Interviewer: A phenylalanine sits beside a leucine in a loop of our target, a bacterial DUF3574 domain-containing protein, offering a hydrophobic foothold to a nanobody. Both chains are numbered sequentially, without antibody numbering.

The target is: MATRPNAIKATLFFPLFDNDGNPFDQETWRWWQREMKRLDVDFSELGLAGGAWRGQKDRCRWIMTVIREEKLTEIREFLREARTRFGQTVMYLDYHPVFLDLVK

The starting nanobody is: EVQLVESGGGLVQPGGSLRLSCTTSTSLSSLDYVGWYRQAPGKQRELVASISIYGSTNYADSMKGRFTISRDNARNTVFLEMNNLTTEDTAVYYCNALRLPGVLDYDNYWGQGTQVTVSS

Backbone model:
Amino acid sequence: MATRPNAIKATLFFPLFDNDGNPFDQETWRWWQREMKRLDVDFSELGLAGGAWRGQKDRCRWIMTVIREEKLTEIREFLREARTRFGQTVMYLDYHPVFLDLVK
Amino acid sequence: EVQLVESGGGLVQPGGSLRLSCTTSTSLSSLDYVGWYRQAPGKQRELVASISIYGSTNYADSMKGRFTISRDNARNTVFLEMNNLTTEDTAVYYCNALRLPGVLDYDNYWGQGTQVTVSS
């Protein structure tokens, strides 16, 4: 049993449509898929997040991952590139430390 | 592979009405979004209306009140009812479907389009 935090739980959102309501092209999603695989972390896709996130009503993909802290740098670099490719002003990242226990 | 077949386009006088149909080769319950887009000559493609798997609709501001999107799951068909048409509505209308079948998947499908011409 961990006695101090030993992992990071992070939440990411990726838009399904651009600011004009058009779907992104397949090259954008192929790039996204390659980068998600390159990061080599376990992601959970929790479904679609609706609502007025940052005053927008766009639908977003809701991604959760539990990672070691050193992976945050790679995730931030990925999100900086994703910001440009998804035509966004910012990309969402929140995270907090967790106690990860893989019970046998 | 999802195929989208549009129909119902044609020539109509200003003030007239048309109903476009988009028939899908798979169950509508497997498509997260279906939408209508249009492109006039020399212009960029623009959203007209979309409907989610849950029935939520989204309309471009200029179409609100004149156009209605709806779905018929039994016939695997999404409709666009267009009323009070003007020459500004002349365009090729495309059906689009978005399918999110698994983790990280994003499948985006377009129909071949149907011409709507509003002319006296």

How do they meet?

Designer: Every structure and binding outcome here is a computed prediction, with no experimental measurement behind it. That loop pair, the target's Leu16 and Phe17, lies against the binder's Tyr33 and Leu98. The binder's CDR3 also reaches Trp29, Trp32 and Met36 on a target helix, while framework residues Tyr37 and Trp110 meet the target's Pro23. Each candidate is compared with its parent, the best design so far.

Interviewer: What happens with phenylalanine in place of the binder's Tyr33, in CDR1?

Designer: Predicted affinity increases, and this becomes the parent. The ring still lies against the target's Leu16, Phe17, Leu48 and Arg59, giving up its hydrogen bond to Arg59. A mostly hydrophobic patch may prefer a ring without a hydroxyl. Elsewhere, the binder's Gly102 gains a backbone hydrogen bond to the target's Arg61, and its Leu104 reaches Lys37.

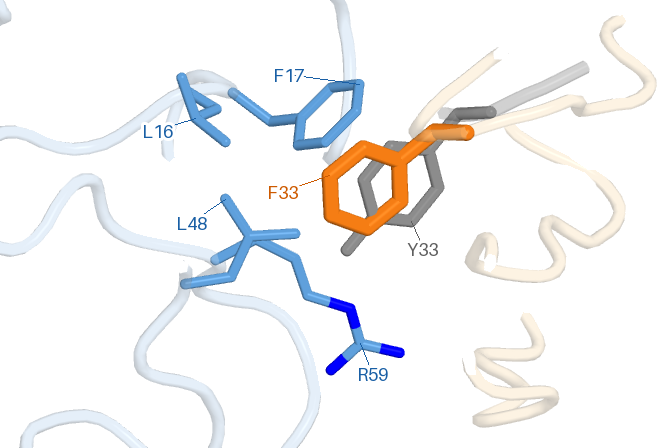
Phenylalanine in place of Tyr33 near Leu16, Phe17, Leu48 and Arg59, with the old side chain gray, the new one orange and target residues blue. Here and below, any dashes link polar atoms that lie close in one sampled model; only those that persist from model to model count as bonds in the text.

Interviewer: And tryptophan in place of Leu98, in CDR3?

Designer: The modelled interaction gets much weaker. Leucine nestles against the target's Leu16 and Phe17, whereas with tryptophan no reliable binding arrangement emerges. The double ring is probably too bulky for that space.

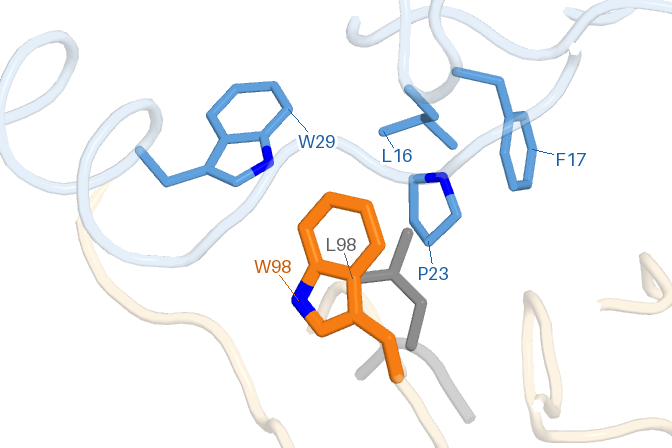
Tryptophan in place of Leu98, with the target's Leu16, Phe17, Pro23 and Trp29.

Interviewer: How about arginine in place of Phe33, with glutamate in place of Asn58 in CDR2?

Designer: Together they are predicted to diminish binding sharply, and the complex cannot be placed with confidence. Arginine would put a positive charge on a hydrophobic patch beside the target's own Arg59, which seems unfavorable. The binder's Asn58 only grazes Gln56 and Arg59, but neither substitution can be blamed alone.

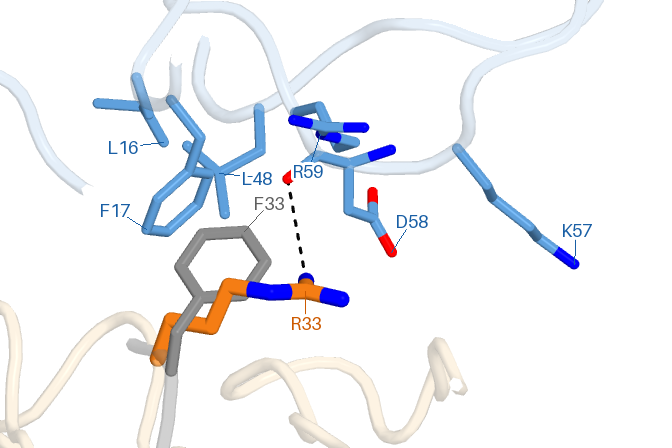
Arginine in place of Phe33, with the target's Leu16, Phe17, Leu48 and Arg59.

Interviewer: What does isoleucine in place of Leu98 do?

Designer: It outperforms the parent in silico and is carried forward. Isoleucine keeps the contact with the target's Phe17 but leaves Leu16. The binder's Tyr54 now meets Asp58, and its Leu104 backbone bonds to Glu45. The Gly102 bond and the Lys37 contact disappear, as does a bond from the binder's Tyr106 to the Leu16 backbone. This mixed exchange doesn't explain the gain, though the different branching may fit better.

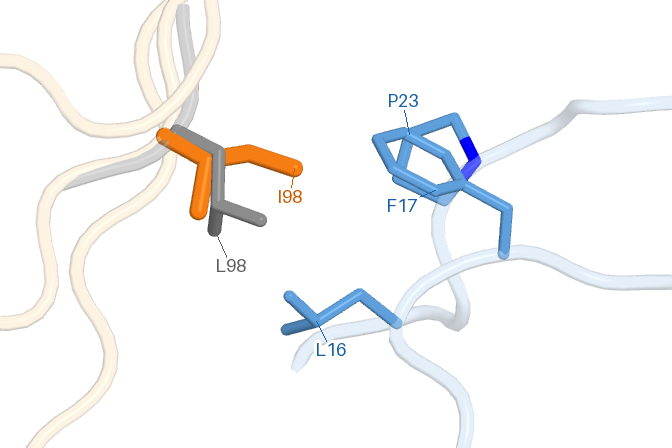
Isoleucine in place of Leu98, with the target's Leu16, Phe17 and Pro23.

Interviewer: Suppose we put glutamine in place of Gly102, also in CDR3?

Designer: Predicted binding is weaker. Glycine skims the target's Glu45 and Arg61, and glutamine skims only Glu45, although the neighboring Val103 gains contact there. The new side chain adds little, and the loop may need glycine's flexibility.

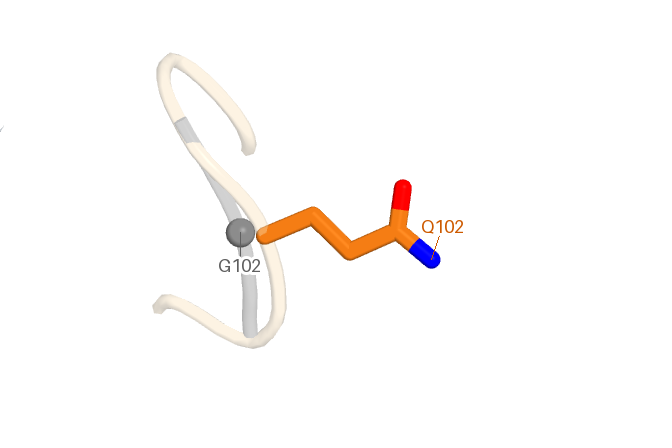
Glutamine in place of Gly102, with no target residue near enough to be drawn.

Interviewer: What about phenylalanine in place of Tyr106, further along that loop?

Designer: Predicted affinity decreases steeply. Either ring rests on the target's Leu16 and Trp29, with a backbone hydrogen bond to Gln26. The visible loss lies elsewhere, in the bond from the binder's Ser52 to the target's Asp58. The hydroxyl evidently matters to the prediction, but these contacts don't show why.

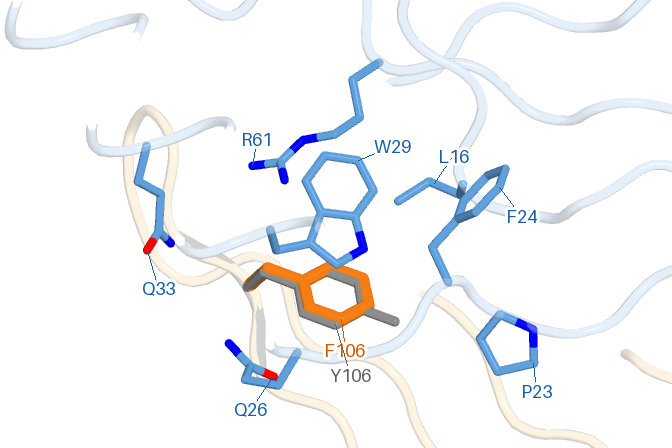
Phenylalanine in place of Tyr106, with the target's Leu16, Phe24, Gln26 and Trp29.

Interviewer: And tyrosine in place of Phe33, combined with phenylalanine in place of Tyr106?

Designer: That candidate underperforms badly in silico. Tyr33 keeps the target's Leu16, Phe17 and Leu48 and touches Arg59 instead of Asp58, while the contacts at position 106 are unchanged. Phe106 already causes a large predicted loss alone, and restoring a hydroxyl at position 33 doesn't rescue it.

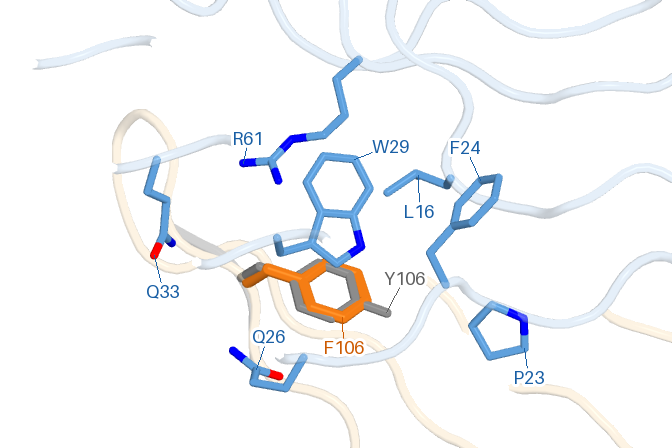
Phenylalanine in place of Tyr106 in the paired candidate, with the target's Leu16, Gln26 and Trp29.

Interviewer: How does valine in place of Ile98 fare?

Designer: It is predicted to diminish binding greatly. Isoleucine touches the target's Phe17, but valine, one carbon smaller, yields no dependable pose. Taken with tryptophan, this suggests a narrow size window around leucine and isoleucine.

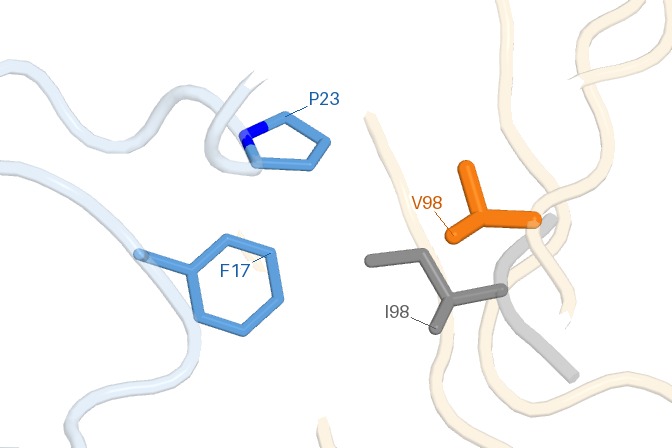
Valine in place of Ile98, with the target's Phe17 and Pro23.

Interviewer: What follows from glycine in place of Leu104, in CDR3?

Designer: Predicted binding is far weaker, and the nanobody's placement becomes uncertain. Leucine lies against the target's Trp32 and Met36, with its backbone hydrogen-bonded to Gln33 and Glu45. Glycine could still offer those backbone groups, so the likely costs are the missing hydrophobic anchor and a floppier loop.

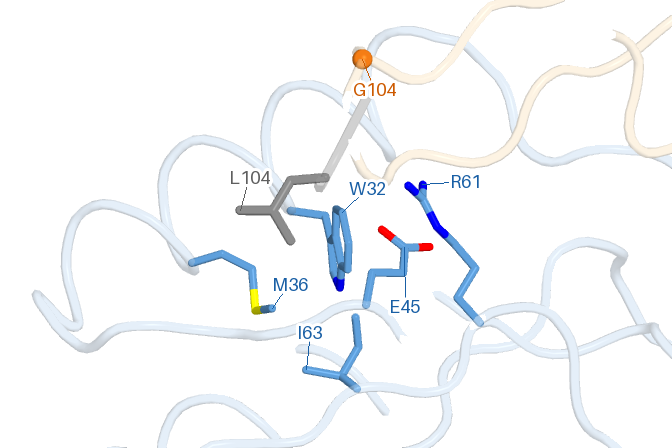
Glycine in place of Leu104, laid onto the parent's pose, with the target's Trp32, Met36 and Glu45.

Interviewer: And glutamate in place of Leu104?

Designer: The modelled interaction weakens drastically, again without a trustworthy pose. Glutamate would bring a negative charge against the target's Trp32 and Met36, close to Glu45. Simply having a side chain seems insufficient where the surface is this greasy.

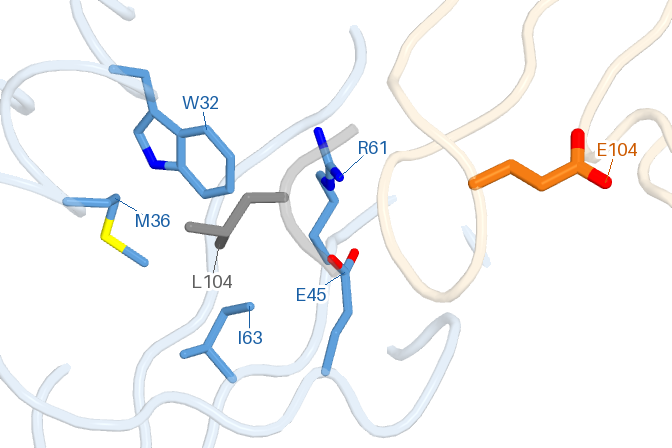
Glutamate in place of Leu104, laid onto the parent's pose, with the target's Trp32, Met36, Glu45 and Arg61.

Interviewer: What about isoleucine in place of Phe33?

Designer: Predicted affinity decreases substantially. Phenylalanine spans the target's Leu16, Phe17, Leu48 and Asp58, while isoleucine retains only Phe17, and the pose shifts. The binder's Tyr37 loses its bond to the Gly21 backbone, and Ser52 and Tyr54 leave Asp58. New contacts, Tyr54 with the target's Gly47 and the Pro101 backbone with Arg61, don't compensate. A broad, flat ring seems better able to bridge this patch.

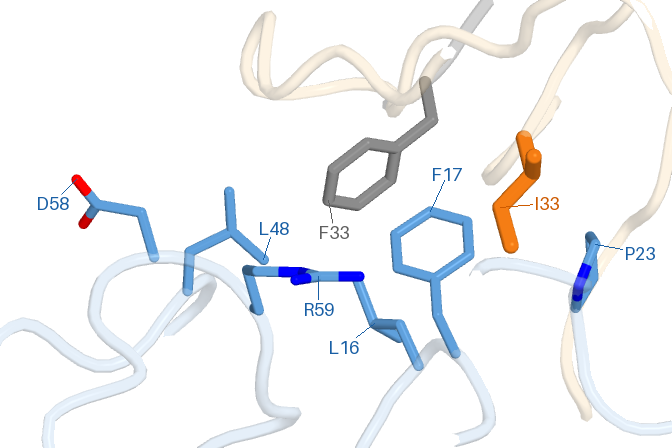
Isoleucine in place of Phe33, with the target's Leu16, Phe17, Leu48 and Asp58.

Interviewer: How does lysine in place of Tyr106 compare?

Designer: It severely underperforms the parent in silico, and no convincing complex emerges. A flexible, charged chain is presumably a poor replacement for the ring lying on the target's Leu16 and Trp29.

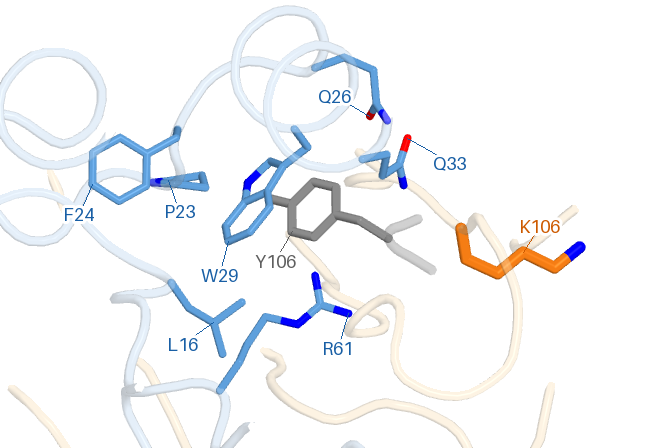
Lysine in place of Tyr106, laid onto the parent's pose, with the target's Leu16, Gln26 and Trp29.

Interviewer: In CDR2, what about valine in place of both Ser52 and Tyr54?

Designer: Predicted binding is much weaker. Val52 touches the target's Arg59 but cannot make serine's hydrogen bond to Asp58, and Val54 has no lasting contact where tyrosine met Leu48 and Asp58. The binder's Phe33 also loses Leu16 and Leu48, and its Leu47 leaves Gly21, although Leu100 gains Leu48. The disturbance around Phe33 may be the main cost, but the substitutions can't be separated.

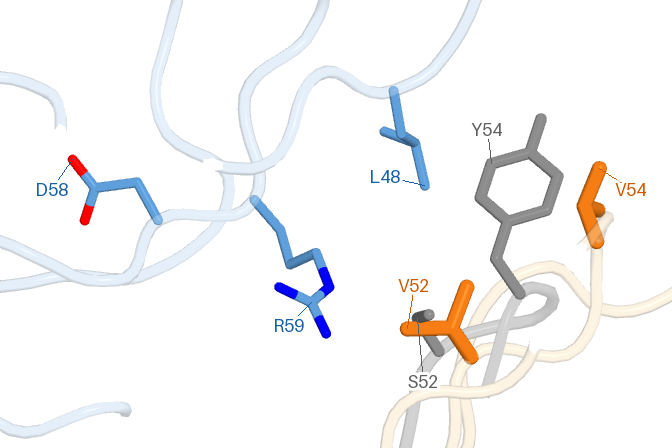
Valine in place of Ser52 and Tyr54, with the target's Leu48, Asp58 and Arg59.

Interviewer: And isoleucine in place of Phe33, with glycine in place of Ser56 in CDR2?

Designer: The modelled interaction gets weaker. Ile33 reaches the target's Phe17 and Leu48 but misses Leu16 and Asp58. Serine touches and hydrogen-bonds to Asp58, and glycine keeps a bond through its backbone. The loss is milder than with isoleucine alone, so glycine may help accommodate it, though the parent stays.

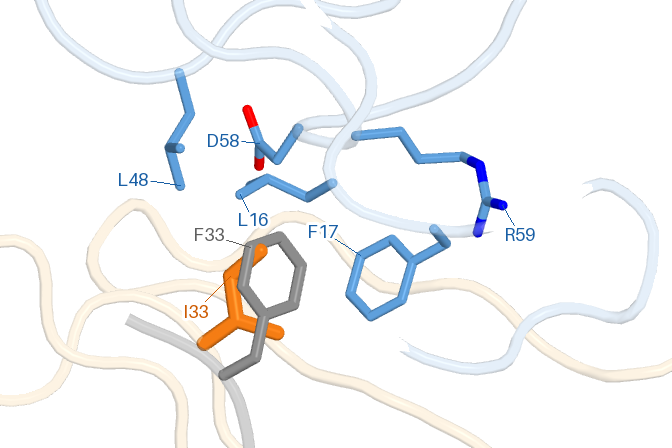
Isoleucine in place of Phe33 in the paired candidate, with the target's Leu16, Phe17, Leu48 and Asp58.

Interviewer: What happens with tyrosine in place of Ser50, also in CDR2?

Designer: Predicted affinity decreases sharply, with no clear binding mode. Serine makes no persistent contact with the target, so lost contacts don't explain this. A large ring may crowd the interface or the neighboring binder residues.

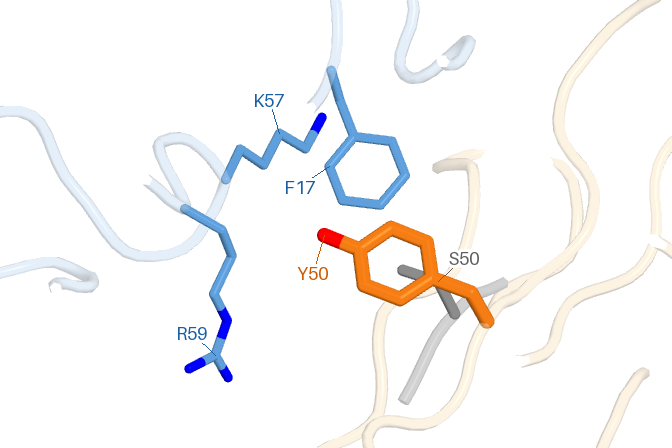
Tyrosine in place of Ser50, with the target's Phe17, Lys57 and Arg59.

Interviewer: And methionine in place of Tyr106?

Designer: That is predicted to diminish binding considerably. Methionine still touches the target's Leu16 and Trp29, but the backbone bond to Gln26 goes. The binder's Ser52 also loses its bond to Asp58, and Tyr54 leaves Leu48. With phenylalanine and lysine also falling short, the position seems to need both ring and hydroxyl.

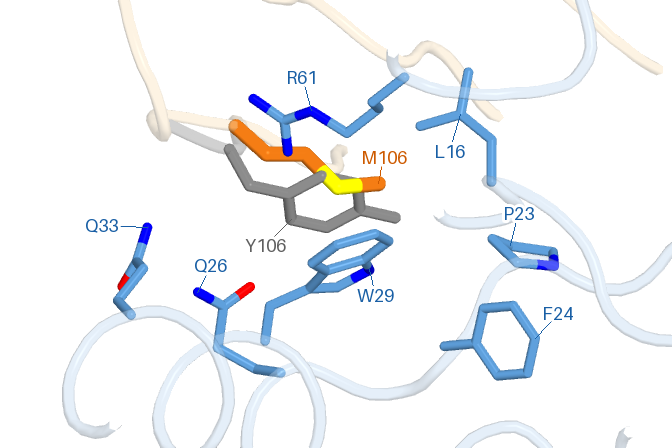
Methionine in place of Tyr106, with the target's Leu16, Gln26 and Trp29.

Interviewer: What about aspartate in place of Tyr54, with leucine in place of Asn108 in CDR3?

Designer: This pair is predicted to boost binding and becomes the parent. Asparagine only brushes the target's Pro23 and Gln26, whereas leucine settles against Pro23 and Asp25 and bonds through its backbone to Gln26. Asp54 gives up Leu48 and Asp58 and just grazes Arg59. The binder's Leu100 picks up Leu48, while Ser52 loses its bond to Asp58. Better coverage of the proline and a negative charge near Arg59 could each help, so neither substitution gets sole credit.

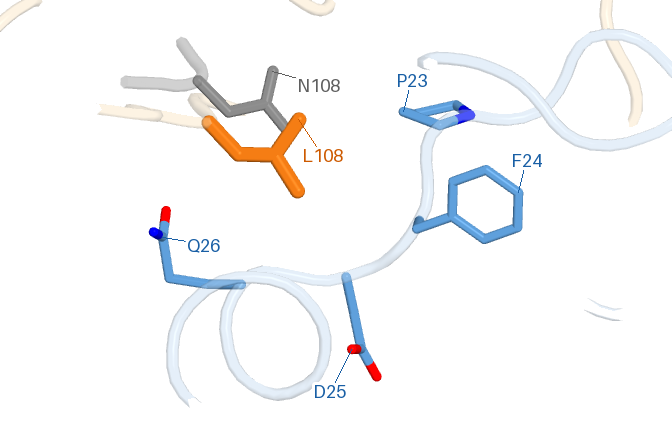
Leucine in place of Asn108, with the target's Pro23, Phe24, Asp25 and Gln26.

Interviewer: Which design comes out best overall?

Designer: That one, carrying Phe33, Asp54, Ile98 and Leu108. Its predicted binding is far stronger than the starting nanobody's, and its interface is modelled with confidence.

Its sequence is: EVQLVESGGGLVQPGGSLRLSCTTSTSLSSLDFVGWYRQAPGKQRELVASISIDGSTNYADSMKGRFTISRDNARNTVFLEMNNLTTEDTAVYYCNAIRLPGVLDYDLYWGQGTQVTVSS

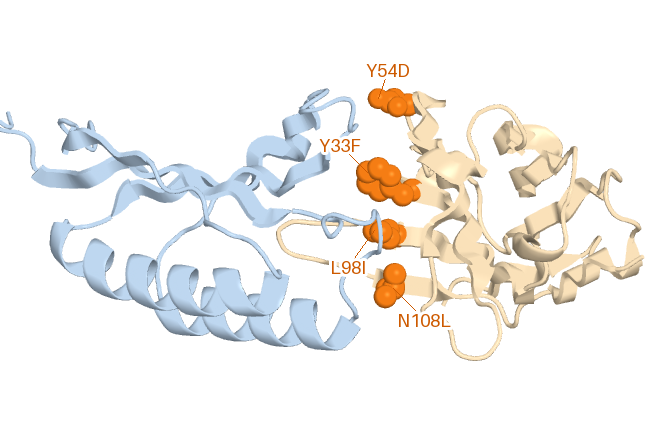
The final complex, with the target pale blue, the binder pale orange and side chains that differ from the start as orange spheres.

Interviewer: So what does this target want from a binder?

Designer: The predictions favor closely fitted hydrophobic side chains. They prefer phenylalanine at binder position 33, across the target's Leu16, Phe17 and Leu48, isoleucine at 98 against Phe17, and leucine at 104 against Trp32 and Met36. Position 106 favors tyrosine, which in the final design rests on Leu16 and Trp29 and hydrogen-bonds to the Phe24 backbone.

The binder's Tyr37, Leu108 and Trp110 cover the target's Pro23, with Leu108 supported only in combination with Asp54. Hydrogen bonds from the CDR3 backbone to Gln26, Gln33, Glu45 and Arg61 complete the grip.

The predictions argue against charges on the hydrophobic anchors, shrinking the side chains at 33, 98 or 104, and adding bulk at 50, 98 or 102. Hydroxyls need judging individually, since removing one improves predicted binding at position 33 and greatly weakens it at 106.